# Side-chain edits in a minibinder for a RelE/ParE toxin

The starting design is an 89-residue minibinder that sits against a helical surface of a bacterial RelE/ParE family toxin, part of a type II toxin-antitoxin system.

Target sequence: MRYRVSEEAEQDLDEIFLYWANRASLEAADRIIDRITERFWLVGEHPNAGKPAGNIARGVKCFPAGKYLIYYRNTRGGTDILHIFHGARDQRRALRAAMKRK

Starting binder: SDERIVETIGENFKVAQNKSGKARLIAKDDEIKMTKKELEKLRKFLIKKLKKKLKKSKDPRRRRILRKIIEKAKKSKSPYVLVAILEHI

Predicted starting complex, target first:
Amino acid sequence: MRYRVSEEAEQDLDEIFLYWANRASLEAADRIIDRITERFWLVGEHPNAGKPAGNIARGVKCFPAGKYLIYYRNTRGGTDILHIFHGARDQRRALRAAMKRK
Amino acid sequence: SDERIVETIGENFKVAQNKSGKARLIAKDDEIKMTKKELEKLRKFLIKKLKKKLKKSKDPRRRRILRKIIEKAKKSKSPYVLVAILEHI
Repeated sequence: MRYRVSEEAEQDLDEIFLYWANRASLEAADRIIDRITERFWLVGEHPNAGKPAGNIARGVKCFPAGKYLIYYRNTRGGTDILHIFHGARDQRRALRAAMKRK
Repeated sequence: SDERIVETIGENFKVAQNKSGKARLIAKDDEIKMTKKELEKLRKFLIKKLKKKLKKSKDPRRRRILRKIIEKAKKSKSPYVLVAILEHI
């Protein structure tokens, strides 16, 4: 099953990479990104694996990757990876992003 | 200081490098944004530097990480990501 990473999700991954590269190491940043991106295949193959986030945006689900949440939507062409936010820290960003995508 | 300028990146940026191979990007002004041409020149320099490190590395774990960082450098549209890679390798 295919997945696509949106431009917004690529920017989120860049921000996460920058955070860890500057605060820890390139190796730590790589490890965190791997942990997140490994889940992309999973939600592509099993789009119902995540929890619904539908009260924020129609058809959106979220799936955990450590302390991050992967926001995605299943479409006819496959699974779209929409955003990656820190679950505890970025709740307001997740709400704002959901409002934009309506 | 023991840094040499090893590359110019358009009109506004230079790469300095010390004897141990540690590099940093020097901007003419901290508020100048990199043009697309400057970004691509920085990318090419960074990938060349990363590939050189990969060629010299014998440890399989380090080599795997370097390959992944090379792919990140090829793909990222963020000059900040490229600078972070440059300064932390």

From the binder's second helix, R62, K68 and K72 form salt bridges with target E27, D34 and D14, respectively. Its third helix covers the target's hydrophobic F17, L18 and L26.

All structures and outcomes here are computational predictions, and none has been measured experimentally. Each trial edits the template, meaning the best design so far, and is compared with it.

## Trial 1: S76->Y

Binder S76, in the loop between the second and third helices, hydrogen-bonds to target D14. What does a tyrosine do here?

Result: The variant ranks lower. It has no reliable placement on the target, so any explanation is tentative, but tyrosine's hydroxyl may sit too far out to replace serine's.

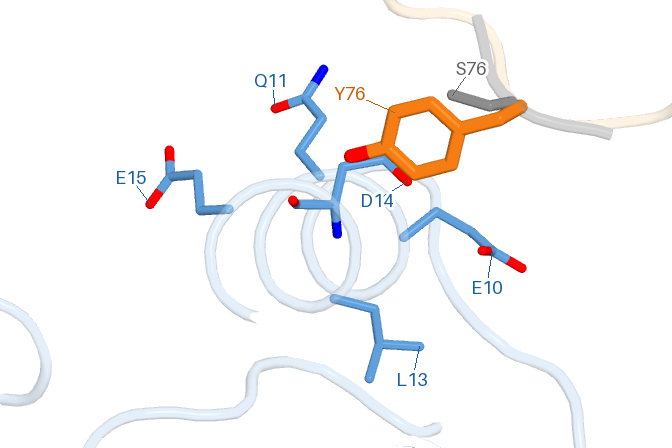
S76->Y overlaid on the template's pose near target E10 and D14, with the old side chain gray, the new one orange and target residues blue. Throughout, dashed lines are the polar contacts of just the one model drawn; the text counts only contacts that most of the models share.

## Trial 2: R64->N/K68->N/K72->I

In the binder's second helix, R64 has no consistent partner, K68 meets target D30 and D34, and K72 meets target D14 and F17. What happens when all three become neutral?

Result: The combination is computed to be strongly unfavorable, and its pose is uncertain. Removing the lysines' salt bridges is a plausible cause, though no edit can be singled out.

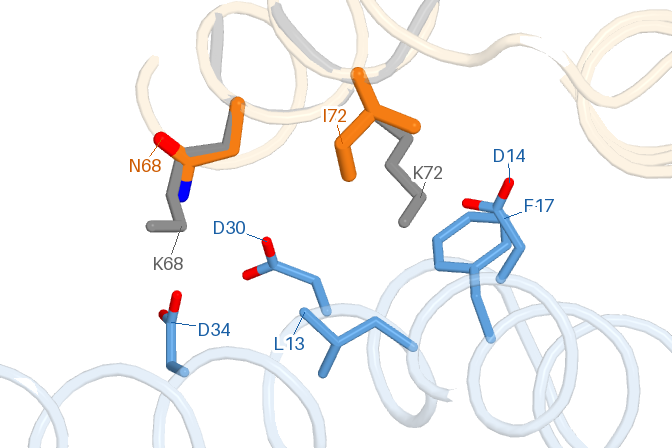
K68->N and K72->I overlaid on the template's pose near target D14, F17, D30 and D34.

## Trial 3: I85->M

On the binder's third helix, I85 rests against target F17. How does methionine compare?

Result: It ranks lower, with no dependable pose. Branched isoleucine may offer the aromatic ring a firmer surface than flexible methionine does.

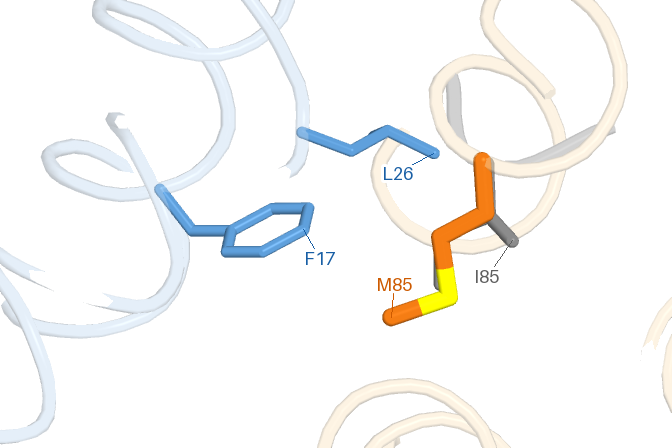
I85->M with target F17 and L26.

## Trial 4: I89->M

The binder's last residue, I89, lies against target L26. What does the same substitution do there?

Result: The edit is computed to be favorable and enters the template. M89 only grazes L26, but binder I85 now meets that leucine, and binder H88 settles against target N22. The benefit may come through these neighbors.

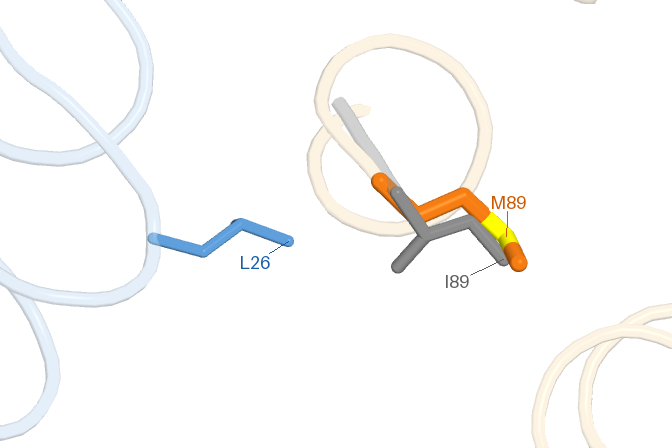
I89->M with target L26.

## Trial 5: I65->L

Binder I65, in the second helix, contacts target E27. Does moving its side-chain branch matter?

Result: Leucine ranks higher and is kept. L65 reaches target D30 as well as E27, suggesting that its shape fits better. Elsewhere, binder S76 regains its hydrogen bond to target D14 and binder H88 forms one with the backbone of target A21, while binder I85 leaves L26.

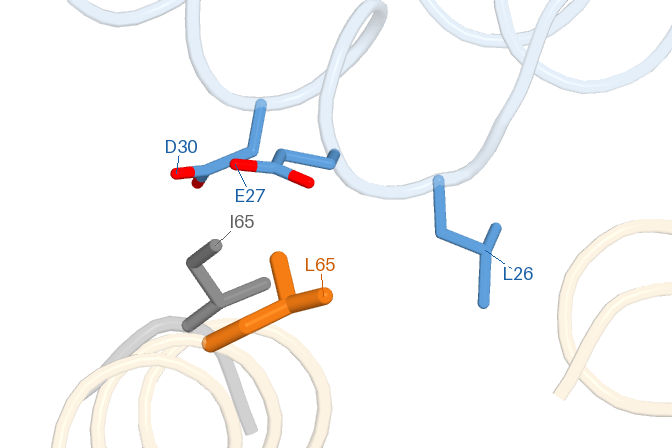
I65->L with target L26, E27 and D30.

## Trial 6: L65->N/K68->Y/I85->Y

Binder L65 touches target E27 and D30, K68 pairs with target D30 and D34, and I85 meets target F17. How do an amide and two aromatic rings fare in their places?

Result: This variant ranks far lower and cannot be placed with confidence. Lost charge pairing, poorer packing and crowding could all contribute.

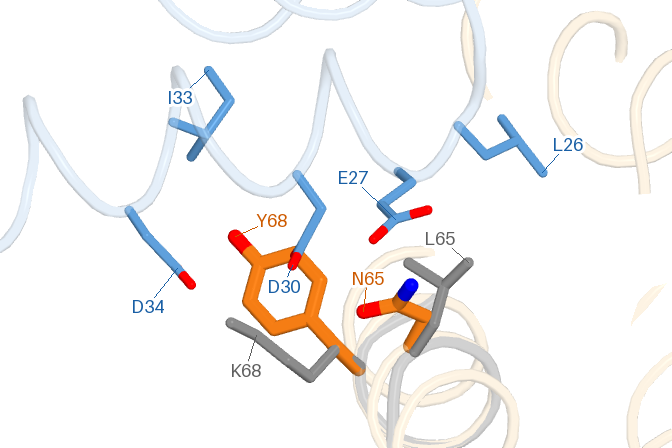
L65->N and K68->Y overlaid on the template's pose near target E27, D30 and D34.

## Trial 7: K68->I

Binder K68 lies along target D30 and forms salt bridges with D30 and D34. What if it alone becomes hydrophobic?

Result: The change is computed to be highly unfavorable. I68 scarcely reaches D30, and binder S76 loses its hydrogen bond to target D14. Lysine's length and positive charge probably both matter beside this acidic pair.

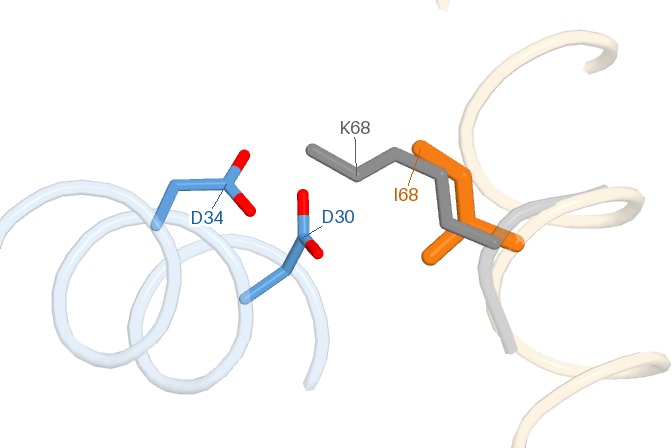
K68->I with target D30 and D34.

## Trial 8: Y80->I

Y80, on the binder's third helix, leans on target L18. What comes of exchanging its ring for a branched chain?

Result: The design ranks lower. I80 still contacts L18 and binder A84 gains target F17, but binder K72 and S76 lose their polar links to target D14. The cost may therefore lie in a shift of the surrounding interface.

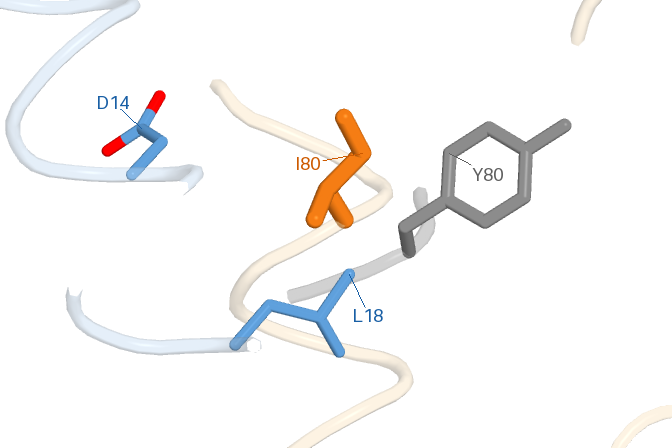
Y80->I with target D14 and L18.

## Trial 9: S76->R/S78->N/M89->V

In the binder's loop, S76 hydrogen-bonds to target D14 and S78 brushes it, while terminal M89 skims target L26. How does editing all three play out?

Result: Together they rank higher, and all are carried forward. R76 forms salt bridges with target E10 and D14, N78 lightly touches D14 and L18, and both V89 and binder L65 sit against L26. Binder K72 gives up its salt bridge to D14. Arginine's reach across two acids is an appealing explanation, but the packing around L26 could matter too.

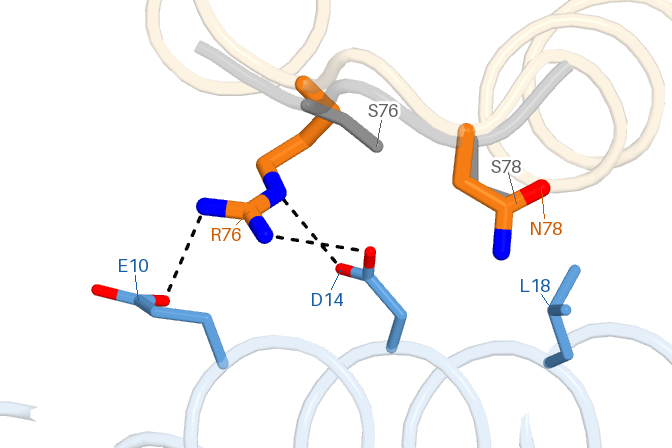
S76->R and S78->N with target E10, D14 and L18.

## Trial 10: L65->Y

Binder L65 now nestles against target L26, E27 and D30. How does a larger, aromatic residue suit that spot?

Result: Tyrosine is computed to be unfavorable. It keeps L26 and E27 but loses D30, while binder K68 and I69 lose their packing against target D30 and F17, respectively. The ring may nudge the second helix out of position.

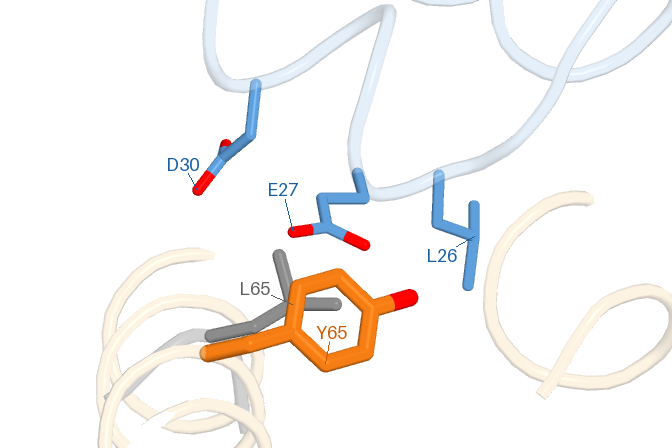
L65->Y with target L26, E27 and D30.

## Trial 11: K68->H/R76->M/N78->W

Binder K68 pairs with target D30 and D34, R76 pairs with target E10 and D14, and N78 grazes target D14 and L18. What do histidine, methionine and tryptophan bring?

Result: The trio ranks much lower, leaving no trustworthy pose. Methionine is neutral and histidine mostly so, which probably deprives both acidic patches of partners. Tryptophan's bulk may add to the cost.

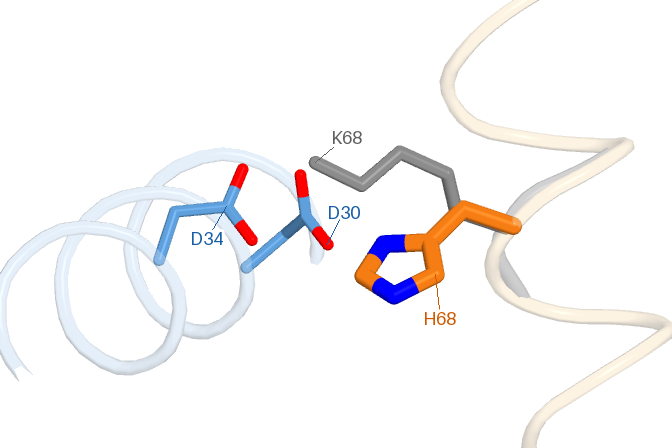
K68->H overlaid on the template's pose near target D30 and D34.

## Trial 12: K72->M/V81->S/H88->M

Binder K72 rests on target F17. In the third helix, V81 contacts target D14, F17 and L18, while H88 touches target L26 and hydrogen-bonds to N22 and the A21 backbone. What follows from replacing all three?

Result: The set is computed to be very unfavorable, and its contacts are uncertain. Serine offers less hydrophobic surface and methionine cannot reproduce histidine's hydrogen bonds, so several losses may combine.

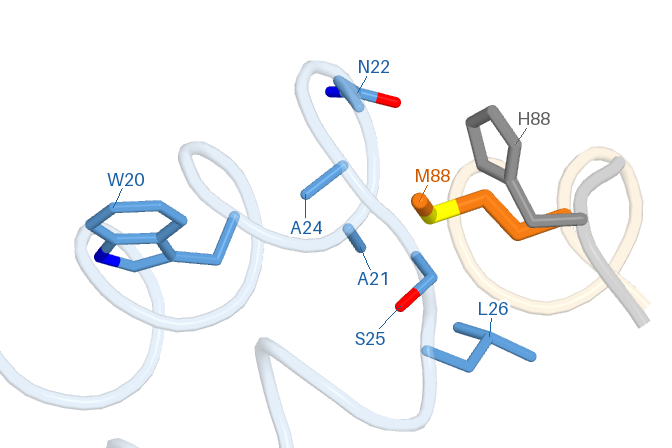
H88->M overlaid on the template's pose near target A21, N22 and L26.

## Trial 13: I69->A/R76->W/V81->A

Binder I69 and V81 meet target F17 from separate helices, and R76 bridges target E10 and D14. How does the design respond to two alanines and a tryptophan?

Result: It ranks far below the template, without a well-defined placement. Thinner packing around F17 and the missing loop charge are both plausible reasons.

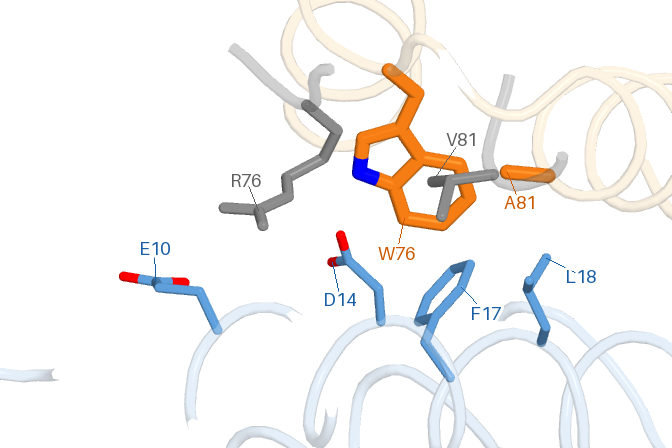
R76->W and V81->A with target E10, D14, F17 and L18.

## Trial 14: L65->F/K68->M/R76->M

Binder L65 covers target L26, E27 and D30, while K68 and R76 pair with the target's acidic patches. What is the effect of hydrophobic replacements at all three?

Result: The variant ranks lower. F65 retains leucine's partners, but M68 and M76 only brush target D30 and D14, respectively. Binder N78 gains a hydrogen bond to D14, binder I85 reaches L26, and binder I69 leaves F17. The lost salt bridges probably outweigh the gains.

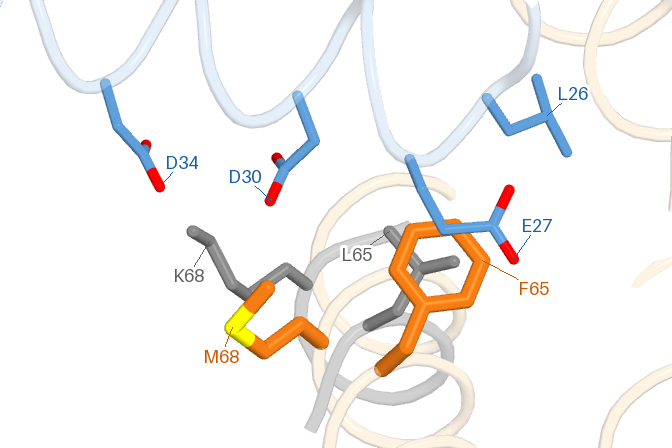
L65->F and K68->M with target L26, E27, D30 and D34.

## Trial 15: Y80->N

Binder Y80 still lies against target L18. What does a small polar residue do there?

Result: The ranking is essentially unchanged, and the template keeps tyrosine. N80 also contacts L18, suggesting that the ring is dispensable.

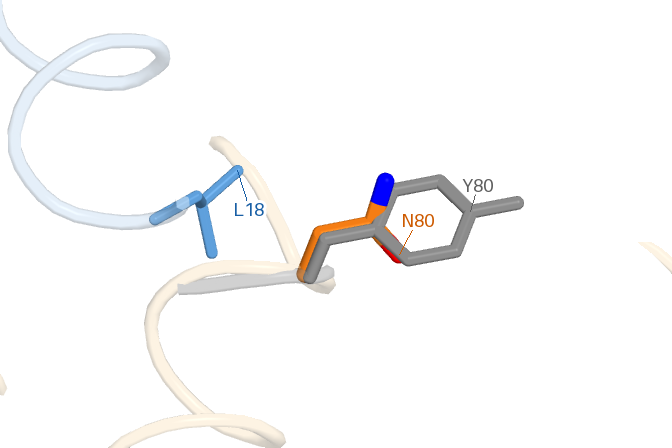
Y80->N with target L18.

## Trial 16: Y80->W

What if binder Y80 instead presents a larger ring to target L18?

Result: The edit is computed to be about neutral and is not kept. W80 maintains the L18 contact, and its extra surface appears to add little.

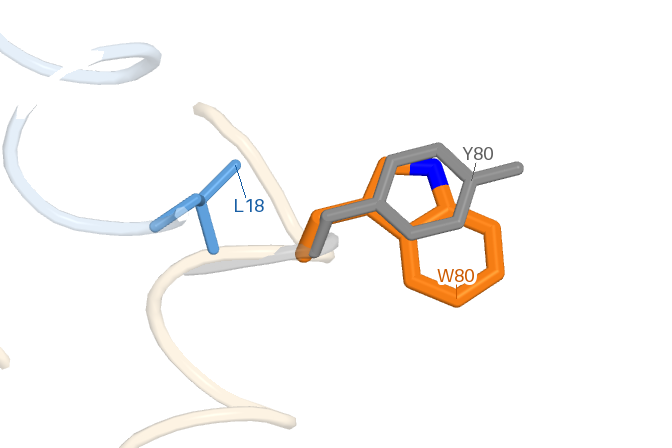
Y80->W with target L18.

## The final design: I65->L/S76->R/S78->N/I89->V

The best design overall comes from trial 9. It ranks far higher than the start, and its interface is predicted with confidence.

Final binder: SDERIVETIGENFKVAQNKSGKARLIAKDDEIKMTKKELEKLRKFLIKKLKKKLKKSKDPRRRRLLRKIIEKAKKRKNPYVLVAILEHV

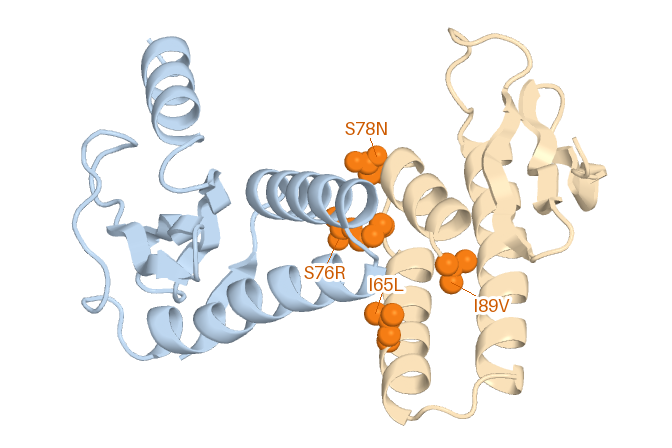
The final complex, with the target pale blue, the binder pale orange and side chains that differ from the start as orange spheres.

## What this target wants from a binder

The predictions favor long, positively charged side chains facing two acidic patches: binder K68 at target D30 and D34, and binder R76 at target E10 and D14. The case for K68 is firmer because it was replaced on its own, whereas R76 always arrived or left alongside other edits.

For the hydrophobic surface, they favor branched aliphatic residues. Binder I69, V81 and I85 gather around target F17, joined by binder K72, while binder L65 and V89 meet target L26. Binder H88 adds hydrogen bonds to target A21 and N22. Support for I69, K72, V81, H88 and V89 rests on contacts and combined edits only. Binder position 80 is more permissive, with tyrosine, asparagine and tryptophan ranking alike, although isoleucine ranks lower.

The models argue against neutralizing the charged positions, placing tyrosine at binder 65 or 76, or putting methionine at 85. With less certainty, they also discourage shrinking the residues around target F17.